Biochemist: The target is a DUF2294 domain-containing protein from Cyanophyceae: MVAEPTRGQLERALGQRIQTIFRDRIGQRPAKAVCQMFDESLTIVLEDTTSPAERTLIDSGKTEIAKQLRLHLQESIKDALKVEIAQIVEQEVLAVLVDADLDSGYASVTAILQAPPSVRDPQSIPKLKRDRLEGASEPSFD

The starting antibody Fv, numbered sequentially along each chain, is: VH: EVQLQQSGAELVRPGASVKLSCTASGFTDTNKDLHWVKQRPEQGLEWIGRILLDFGLTRYAPKFQDKATITADTSSNTAYLQLSSLTSEDTAVYYCTRNGFKVPSGNAYWGQGTTLTVSS VL: DIQMTQTTSSLSASLGDRVTISCRASQDIKDFVNWYQQKPDGTVKLLIYYEGNLASGVPSRFSGSGSGTDYSLTISNLEQEDIATYFCQQSFFLDETFGGGTKVEIK

Predicted starting complex, target first:
Amino acid sequence: MVAEPTRGQLERALGQRIQTIFRDRIGQRPAKAVCQMFDESLTIVLEDTTSPAERTLIDSGKTEIAKQLRLHLQESIKDALKVEIAQIVEQEVLAVLVDADLDSGYASVTAILQAPPSVRDPQSIPKLKRDRLEGASEPSFD
Amino acid sequence: EVQLQQSGAELVRPGASVKLSCTASGFTDTNKDLHWVKQRPEQGLEWIGRILLDFGLTRYAPKFQDKATITADTSSNTAYLQLSSLTSEDTAVYYCTRNGFKVPSGNAYWGQGTTLTVSS
Amino acid sequence: DIQMTQTTSSLSASLGDRVTISCRASQDIKDFVNWYQQKPDGTVKLLIYYEGNLASGVPSRFSGSGSGTDYSLTISNLEQEDIATYFCQQSFFLDETFGGGTKVEIK
């Protein structure tokens, strides 16, 4: 009954959900989340992700402890990221990659999907260097 | 206070359609997944599907893909479950439920249930 | 398709007993298991979410444990108000599924 989503609707939903996961599991809601889909993948760039606890450790000269804390937190949320991304894009998530730079506050989440999400205009999802039929080829990297 | 209030009991004939409602109040979070769950007499709980209220994105269990339609009206904070081509197998209590504030959180809020009876 | 199995459909126990209810997933669900209580009047509430997290307002006598495919709900000191049916649910896969339920009665 409800029409298929646009790429933009999915990207906004993904951004909002990932901000919520960071709030609840990392301890800091990112100020901004920008999602871009590309072939069978997506990347979410997050701003202002350094939590008050991590900031306190850094300010106290304990940056390596803060980095170790973040690495463990990021590993602990990967399954939740897979679940929430899959629920929104309705595709199996094959892998999730997460990294952060505590000094700048940037973080990134990249998800590799089994197939491109179903959207009202599938050509709105960028492809590599040439036109590709949906589901016709593996991604190529140049 | 968070509440989910469901519409009243329904008695319908086979082959008809029905639309059940669930009105939410007191929700202020940004994660607005609303789910519908079926329970036939003396049986367990079955997940029907969910809707992301902000975006209208729906997802259904395969068993219900051709039976159920979930919609929402954000101006009235009401979600709907429409069931088509009713048979005796659709006789059940239907619950609406929403996730808790945290992610993940499970289905933290439940309506009181709506009894649907399909009888000739 | 993911199956959630509660092999015990009903059990009887005495007040004060320690009761454990088991749930097995057909695949690894990565601790994405939730537990619900349904009272005889049909009222349903969340007890445990994400394997072992206690939901708001739930007494501490309830606890969850497990990993991989095997999970359990424990009531450490059974009380009269705990007469209910208990359901596990997985929320790791796209098609969320419930176990068949375990009815708990006081003997």
């Amino acid at each position: 009954m409800v029409a298929e989503p646009t790429r933009g609707q999915l990207e906004r939903a993904l951004g909002q959900r990932i901000q919520t996961i960071f709030r609840d599991r990392i301890g800091q809601r990112p100020a901004k989340a920008v999602c871009q889909m590309f072939d069978e993948s997506l990347t979410i760039v997050l701003e202002d992700t350094t939590s008050p606890a991590e900031r306190t450790l850094i300010d106290s000269g304990k940056t390596e402890i803060a980095k170790q804390l973040r690495l463990h937190l990021q590993e602990s949320i990967k399954d939740a990221l897979k679940v929430e991304i899959a629920q929104i894009v309705e595709q199996e998530v094959l892998a999730v990659l997460v990294d952060a730079d505590l000094d700048s506050g940037y973080a990134s989440v990249t998800a590799i999907l089994q197939a491109p999400p179903s959207v009202r205009d599938p050509q709105s999802i960028p492809k590599l260097k040439r036109d590709r039929l949906e589901g016709a080829s593996e991604p190529s990297f140049d | 206070e968070v509440q989910l209030q469901q519409s009243g009991a329904e008695l319908v004939r086979p082959g008809a359609s029905v639309k059940l409602s669930c009105t939410a109040s007191g929700f202020t979070d940004t994660n607005k997944d609303l789910h519908w769950v079926k329970q036939r007499p003396e049986q367990g709980l079955e997940w029907i599907g969910r809707i992301l209220l902000d975006f209208g994105l729906t997802r259904y269990a395969p068993k219900f893909q051709d039976k159920a339609t979930i919609t929402a009206d954000t101006s009235s904070n009401t979600a709907y479950l429409q069931l088509s081509s009713l048979t005796s197998e659709d006789t059940a209590v239907y619950y609406c439920t929403r996730n808790g504030f945290k992610v993940p959180s499970g289905n933290a809020y439940w309506g009181q249930g709506t009894t649907l009876t399909v009888s000739s | 398709d993911i199956q959630m199995t509660q092999t015990t459909s009903s059990l009887s126990a005495s007040l004060g007993d320690r009761v454990t209810i088991s749930c097995r997933a057909s695949q690894d669900i990565k601790d994405f298991v939730n537990w619900y209580q349904q009272k005889p009047d049909g009222t349903v509430k969340l007890l445990i979410y994400y394997e072992g997290n206690l939901a708001s307002g739930v007494p501490s006598r309830f606890s969850g444990s497990g990993s991989g495919t095997d999970y359990s709900l424990t009531i450490s000191n059974l009380e009269q108000e705990d007469i209910a049916t208990y359901f596990c649910q997985q929320s790791f896969f796209l098609d969320e599924t419930f176990g068949g339920g375990t009815k708990v009665e006081i003997k």

Structural biologist: All structures and binding effects here are computed, not measured, and may be mistaken.

Biochemist: What does H:K102A with L:F32H do?

Structural biologist: The modelled interface deteriorates sharply. H:Lys102 only grazes target Arg23 and Asp24, while L:Phe32 in CDR-L1 rests against helical Asp79, Ala80 and Val83. Polar histidine may suit that patch less, but the variant has no reliable pose and neither substitution is isolated.

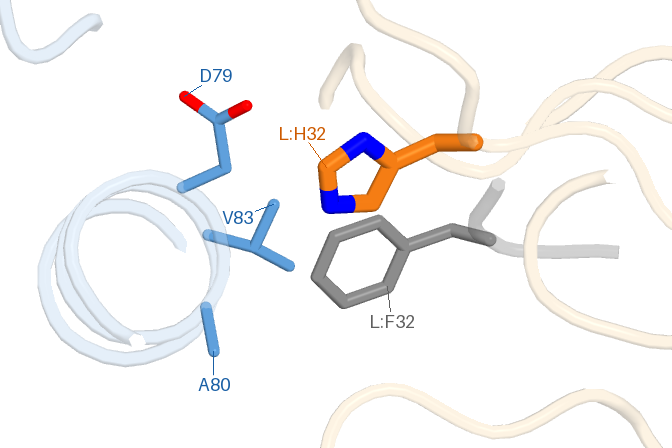
L:F32H beside target Asp79, Ala80 and Val83, with the old side chain gray, the new one orange and target residues blue. These views use one predicted model apiece and draw its polar contacts as dashes; the discussion ignores those that don't recur across predictions.

Biochemist: And H:S105W, in CDR-H3?

Structural biologist: It is predicted to be highly damaging. Serine has no steady contact; tryptophan meets target Arg25 and Ala80 and hydrogen-bonds to Glu84. However, H:Phe101 loses its backbone hydrogen bond to Arg23, and H:Val103 leaves Arg17 and Thr20. The bulk probably displaces the loop.

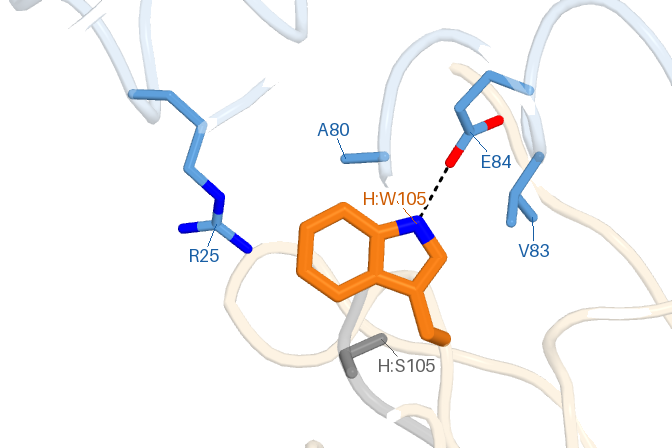
H:S105W near target Arg25, Ala80, Val83 and Glu84, with the old binder superimposed on the new pose.

Biochemist: What about H:F55Y with L:L94V?

Structural biologist: The pair is predicted to be strongly deleterious. In CDR-H2, tyrosine keeps target Ala13 but trades Arg12 for Gln9. In CDR-L3, the shorter valine keeps Ala86 but loses Gln87. The H:Phe101 bond to Arg23 also disappears. Either substitution could be responsible.

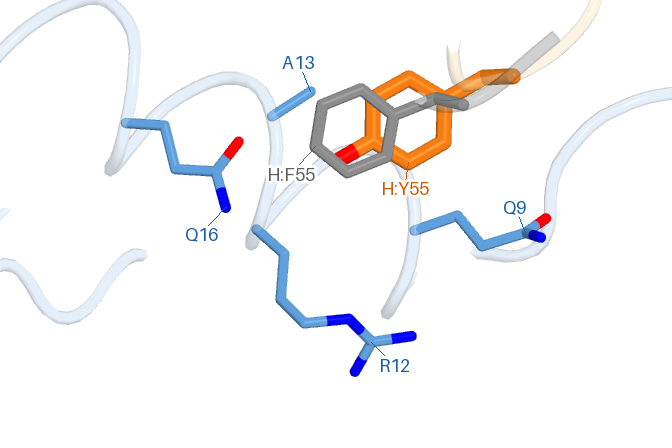
H:F55Y with target Gln9, Arg12, Ala13 and Gln16.

Biochemist: How do H:F101V and L:F32W fare?

Structural biologist: The modelled interface deteriorates severely, and the pose is uncertain. H:Phe101 holds target Arg23 through its backbone, which branched valine might reshape. Tryptophan might crowd the surface that L:Phe32 covers.

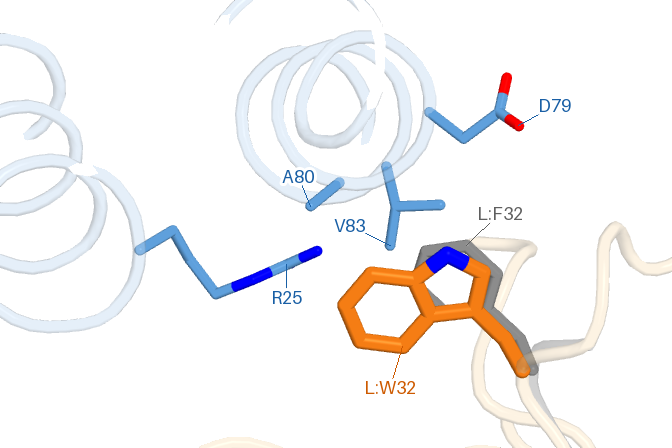
L:F32W, superimposed on the earlier pose, near target Arg25, Asp79, Ala80 and Val83.

Biochemist: What follows from H:T30S?

Structural biologist: It is predicted to be neutral. Neither side chain at this CDR-H1 position touches the target steadily, so the methyl group seems dispensable, although H:Val103 loses Arg17. The starting sequence remains the working design.

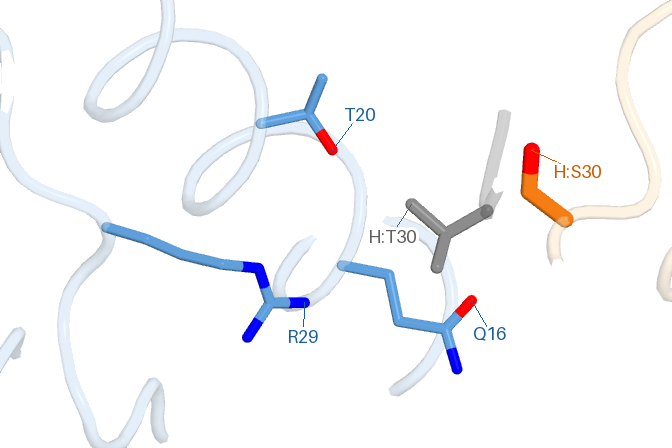
H:T30S with target Gln16, Thr20 and Arg29.

Biochemist: And L:Y50D, in CDR-L2?

Structural biologist: That is predicted to be very damaging. Tyrosine brushes target Arg25 and Ser76; aspartate only brushes Arg25, forming no salt bridge. Even a new bridge from H:Arg59 to target Glu90 does not compensate. Such light contacts hardly explain the size of the loss.

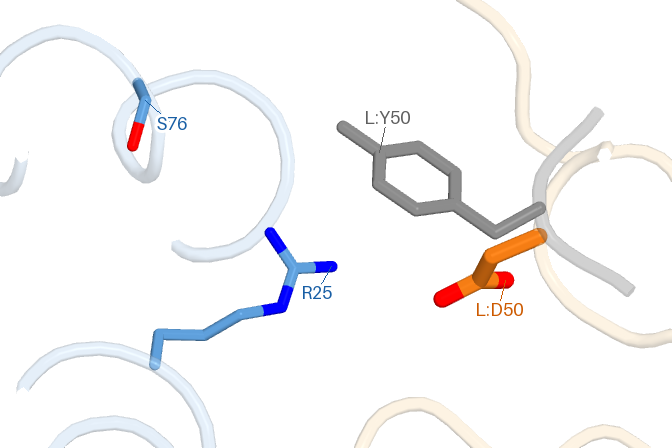
L:Y50D beside target Arg25 and Ser76.

Biochemist: What happens with H:L52I?

Structural biologist: The modelled interface improves, and this becomes the working design. Both isomers just skim target Arg17 and Ile88. Elsewhere, L:Phe93 gains a backbone hydrogen bond to Gln87 and L:Leu94 reaches Glu90, while H:Val103 loses Arg17. The altered branching in CDR-H2 may help indirectly, by adjusting how the antibody sits.

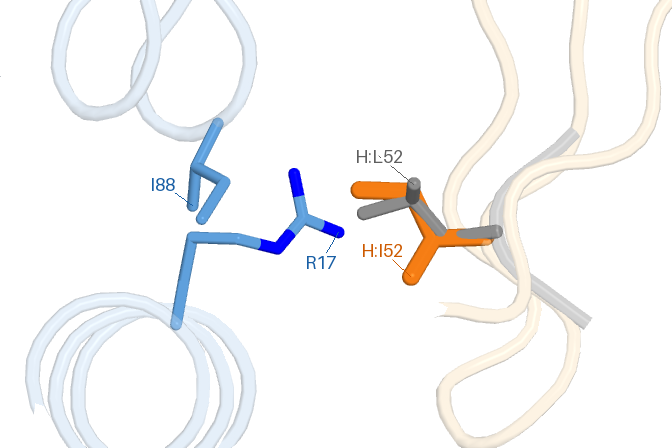
H:L52I with target Arg17 and Ile88.

Biochemist: How about L:F92W with L:F93L?

Structural biologist: Together they are predicted to be deleterious. Tryptophan adds target Asp79 to the existing Val83 contact, and leucine preserves the backbone bond to Gln87. But L:Leu94 loses Gln87 and Glu90, and H:Phe55 loses Gln16, suggesting that the reshaped CDR-L3 fits less well.

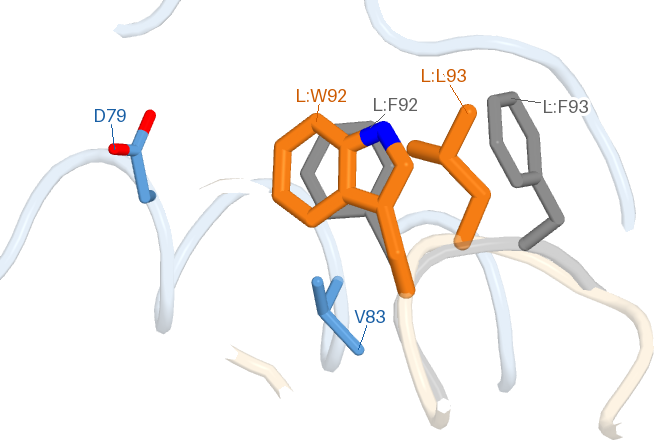
L:F92W and L:F93L near target Asp79 and Val83.

Biochemist: And H:T58K with L:L94R?

Structural biologist: The modelled interface deteriorates. Lysine, like threonine, hardly reaches target Val2 and Glu90. The new arginine forms salt bridges with Glu90 and Glu92, but gives up leucine's contact with Gln87, and L:Phe93 loses its bond there too. Exposed charge pairs may not repay that lost fit.

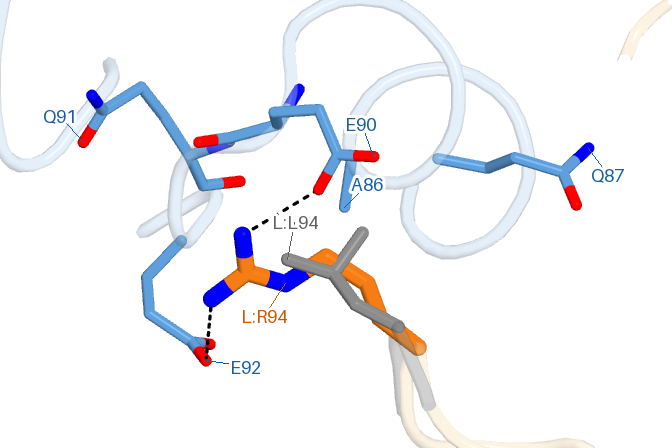
L:L94R with target Ala86, Gln87, Glu90, Gln91 and Glu92.

Biochemist: What does H:R59T do alongside L:Y50D?

Structural biologist: The prediction is strongly deleterious, with no trustworthy pose. Threonine cannot replace the salt bridge from H:Arg59 in CDR-H2 to target Glu90. Still, L:Y50D is predicted to be damaging alone, so the arginine's share is unclear.

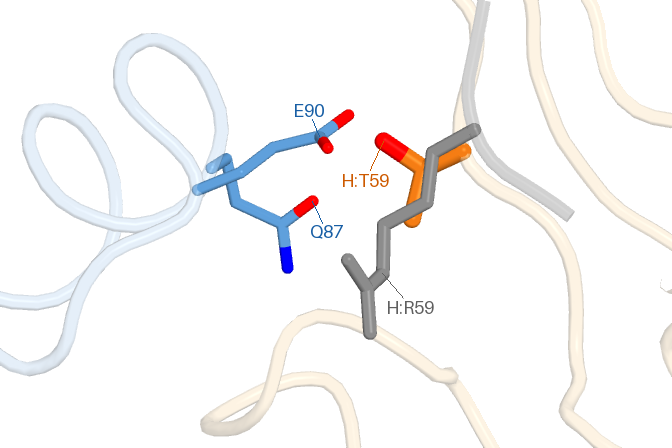
H:R59T, superimposed on the earlier pose, near target Gln87 and Glu90.

Biochemist: What about H:R50P with H:F55A?

Structural biologist: The modelled interface deteriorates greatly, and the placement is unreliable. Proline cannot supply the hydrogen bond from H:Arg50 to the backbone of target Gln87, and may distort the antibody's strand. Alanine removes the ring lying against Arg12, Ala13 and Gln16. Either loss could matter.

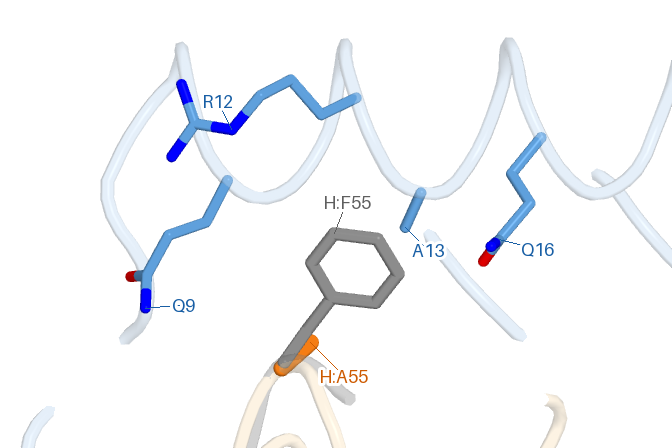
H:F55A, superimposed on the earlier pose, near target Gln9, Arg12, Ala13 and Gln16.

Biochemist: And H:I52Q with L:L94Y?

Structural biologist: These are predicted to be severely damaging, again without a dependable pose. Glutamine puts a polar group near target Ile88, and tyrosine may be too large for leucine's place against Ala86, Gln87 and Glu90. Both explanations are tentative.

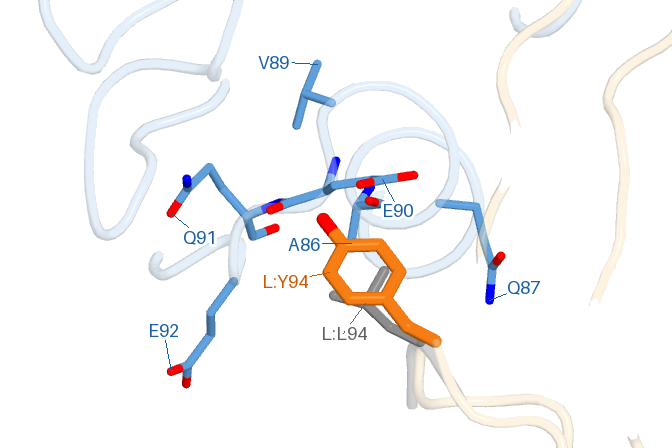
L:L94Y, superimposed on the earlier pose, near target Ala86, Gln87, Val89, Glu90, Gln91 and Glu92.

Biochemist: How does H:L57R with L:F93Y come out?

Structural biologist: It is predicted to be beneficial, and both substitutions enter the working design. H:Leu57 touches target Pro5 and Leu10. Arginine keeps Pro5, forms salt bridges with Glu4 and Glu90, and hydrogen-bonds to the backbones of Ile88 and Ser118. L:Tyr93 has no steady contact, losing the bond to Gln87.

The pose shifts: H:Asp54 pairs with target Arg17, and H:Phe55 exchanges Arg12 and Gln16 for Pro5 and Gln9. A long cation plausibly suits these acidic target loops, though the two substitutions cannot be credited separately.

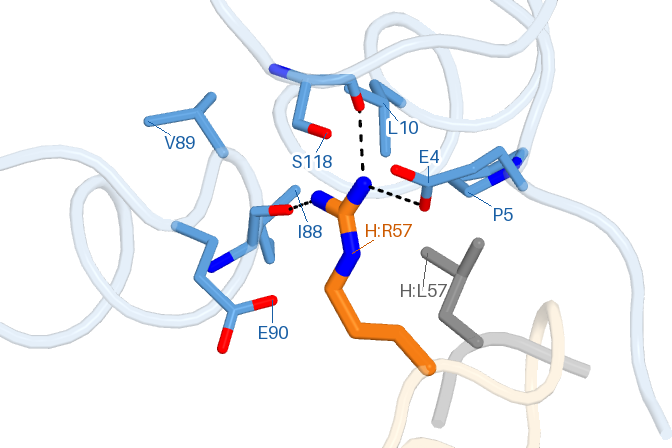
H:L57R with target Glu4, Pro5, Leu10, Ile88, Val89, Glu90 and Ser118.

Biochemist: What about H:S105W combined with L:F92Y?

Structural biologist: The modelled interface deteriorates drastically. Tryptophan reaches target Ala80, where serine has no steady contact, but the CDR-H3 backbone bonds to Arg23 and Asp24 vanish, echoing the disruption from H:S105W alone. Tyrosine keeps Val83 but loses Asp79.

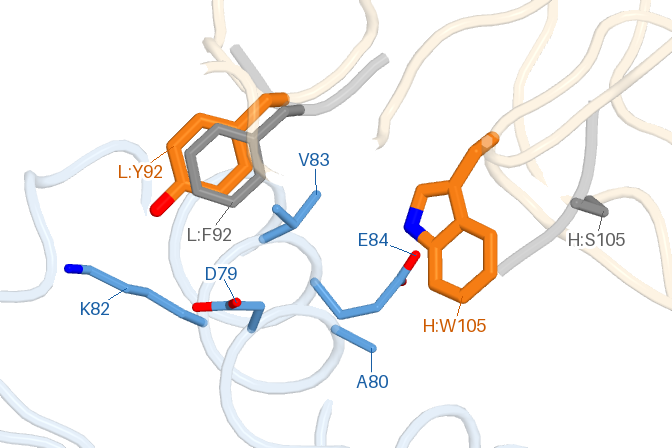
L:F92Y and H:S105W near target Asp79, Ala80, Lys82, Val83 and Glu84.

Biochemist: And H:P104W?

Structural biologist: It is predicted to be damaging. Proline only grazes target Arg25 and Ala80; tryptophan presses against both and Ile77. Meanwhile H:Val103 leaves Glu84 for Asp24 and Arg25. Proline's rigidity may matter more to CDR-H3 than the added surface.

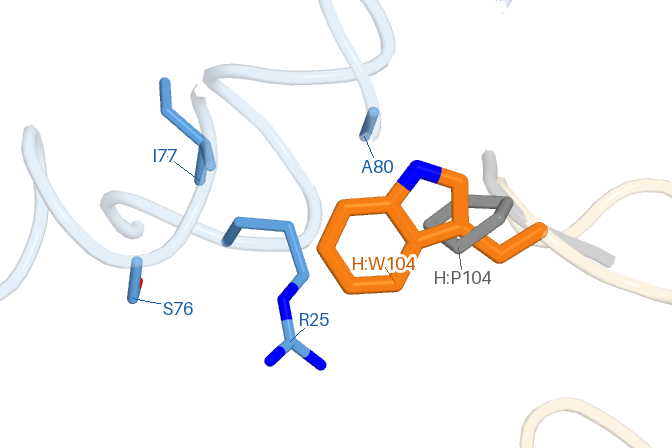
H:P104W with target Arg25, Ser76, Ile77 and Ala80.

Biochemist: Which design is best overall?

Structural biologist: The one carrying H:L52I, H:L57R and L:F93Y. Its modelled interface is confident and greatly improved over the start: VH: EVQLQQSGAELVRPGASVKLSCTASGFTDTNKDLHWVKQRPEQGLEWIGRIILDFGRTRYAPKFQDKATITADTSSNTAYLQLSSLTSEDTAVYYCTRNGFKVPSGNAYWGQGTTLTVSS VL: DIQMTQTTSSLSASLGDRVTISCRASQDIKDFVNWYQQKPDGTVKLLIYYEGNLASGVPSRFSGSGSGTDYSLTISNLEQEDIATYFCQQSFYLDETFGGGTKVEIK

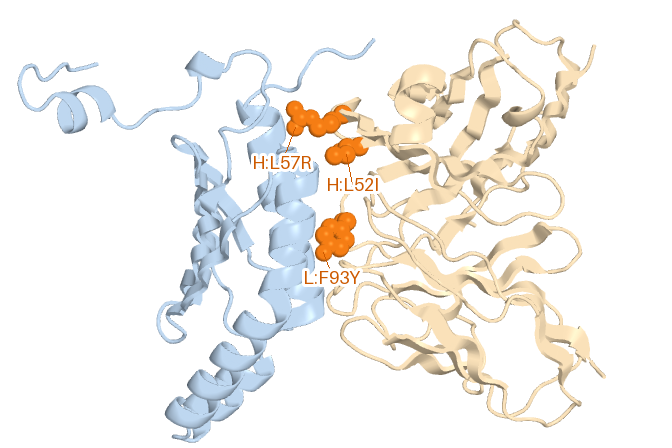
The final complex, with the target pale blue, the binder pale orange and side chains differing from the start as orange spheres.

Biochemist: So what does this target want from a binder?

Structural biologist: The predictions favor well-placed charges around a snug, largely nonpolar contact with its helices. Arginines at H:57 and H:59 meet target Glu90, with H:Arg57 also reaching Glu4, while H:Asp33 and H:Asp54 pair with Arg17. H:Phe55 covers target Pro5, Gln9, Leu10, Ala13 and Ile88, and isoleucine is preferred over leucine at H:52.

In CDR-H3, they favor compact H:Val103 against target Thr20, Ile21 and Glu84, with the loop's backbone bonds to Arg23 and Asp24 intact. On the light chain, L:Phe32 and L:Phe92 cover target Asp79 and Val83, L:Lys30 adjoins Asp79, L:Tyr50 meets Arg25, and L:Leu94 fits Ala86 and Gln87.

They disfavor tryptophan at H:104 or H:105 and aspartate at L:50. Replacing L:Phe32, L:Phe92, L:Leu94 or H:Phe55 also looks risky, though that evidence comes only from paired substitutions. Extra contacts are not predicted to help when they unseat the CDR-H3 backbone bonds.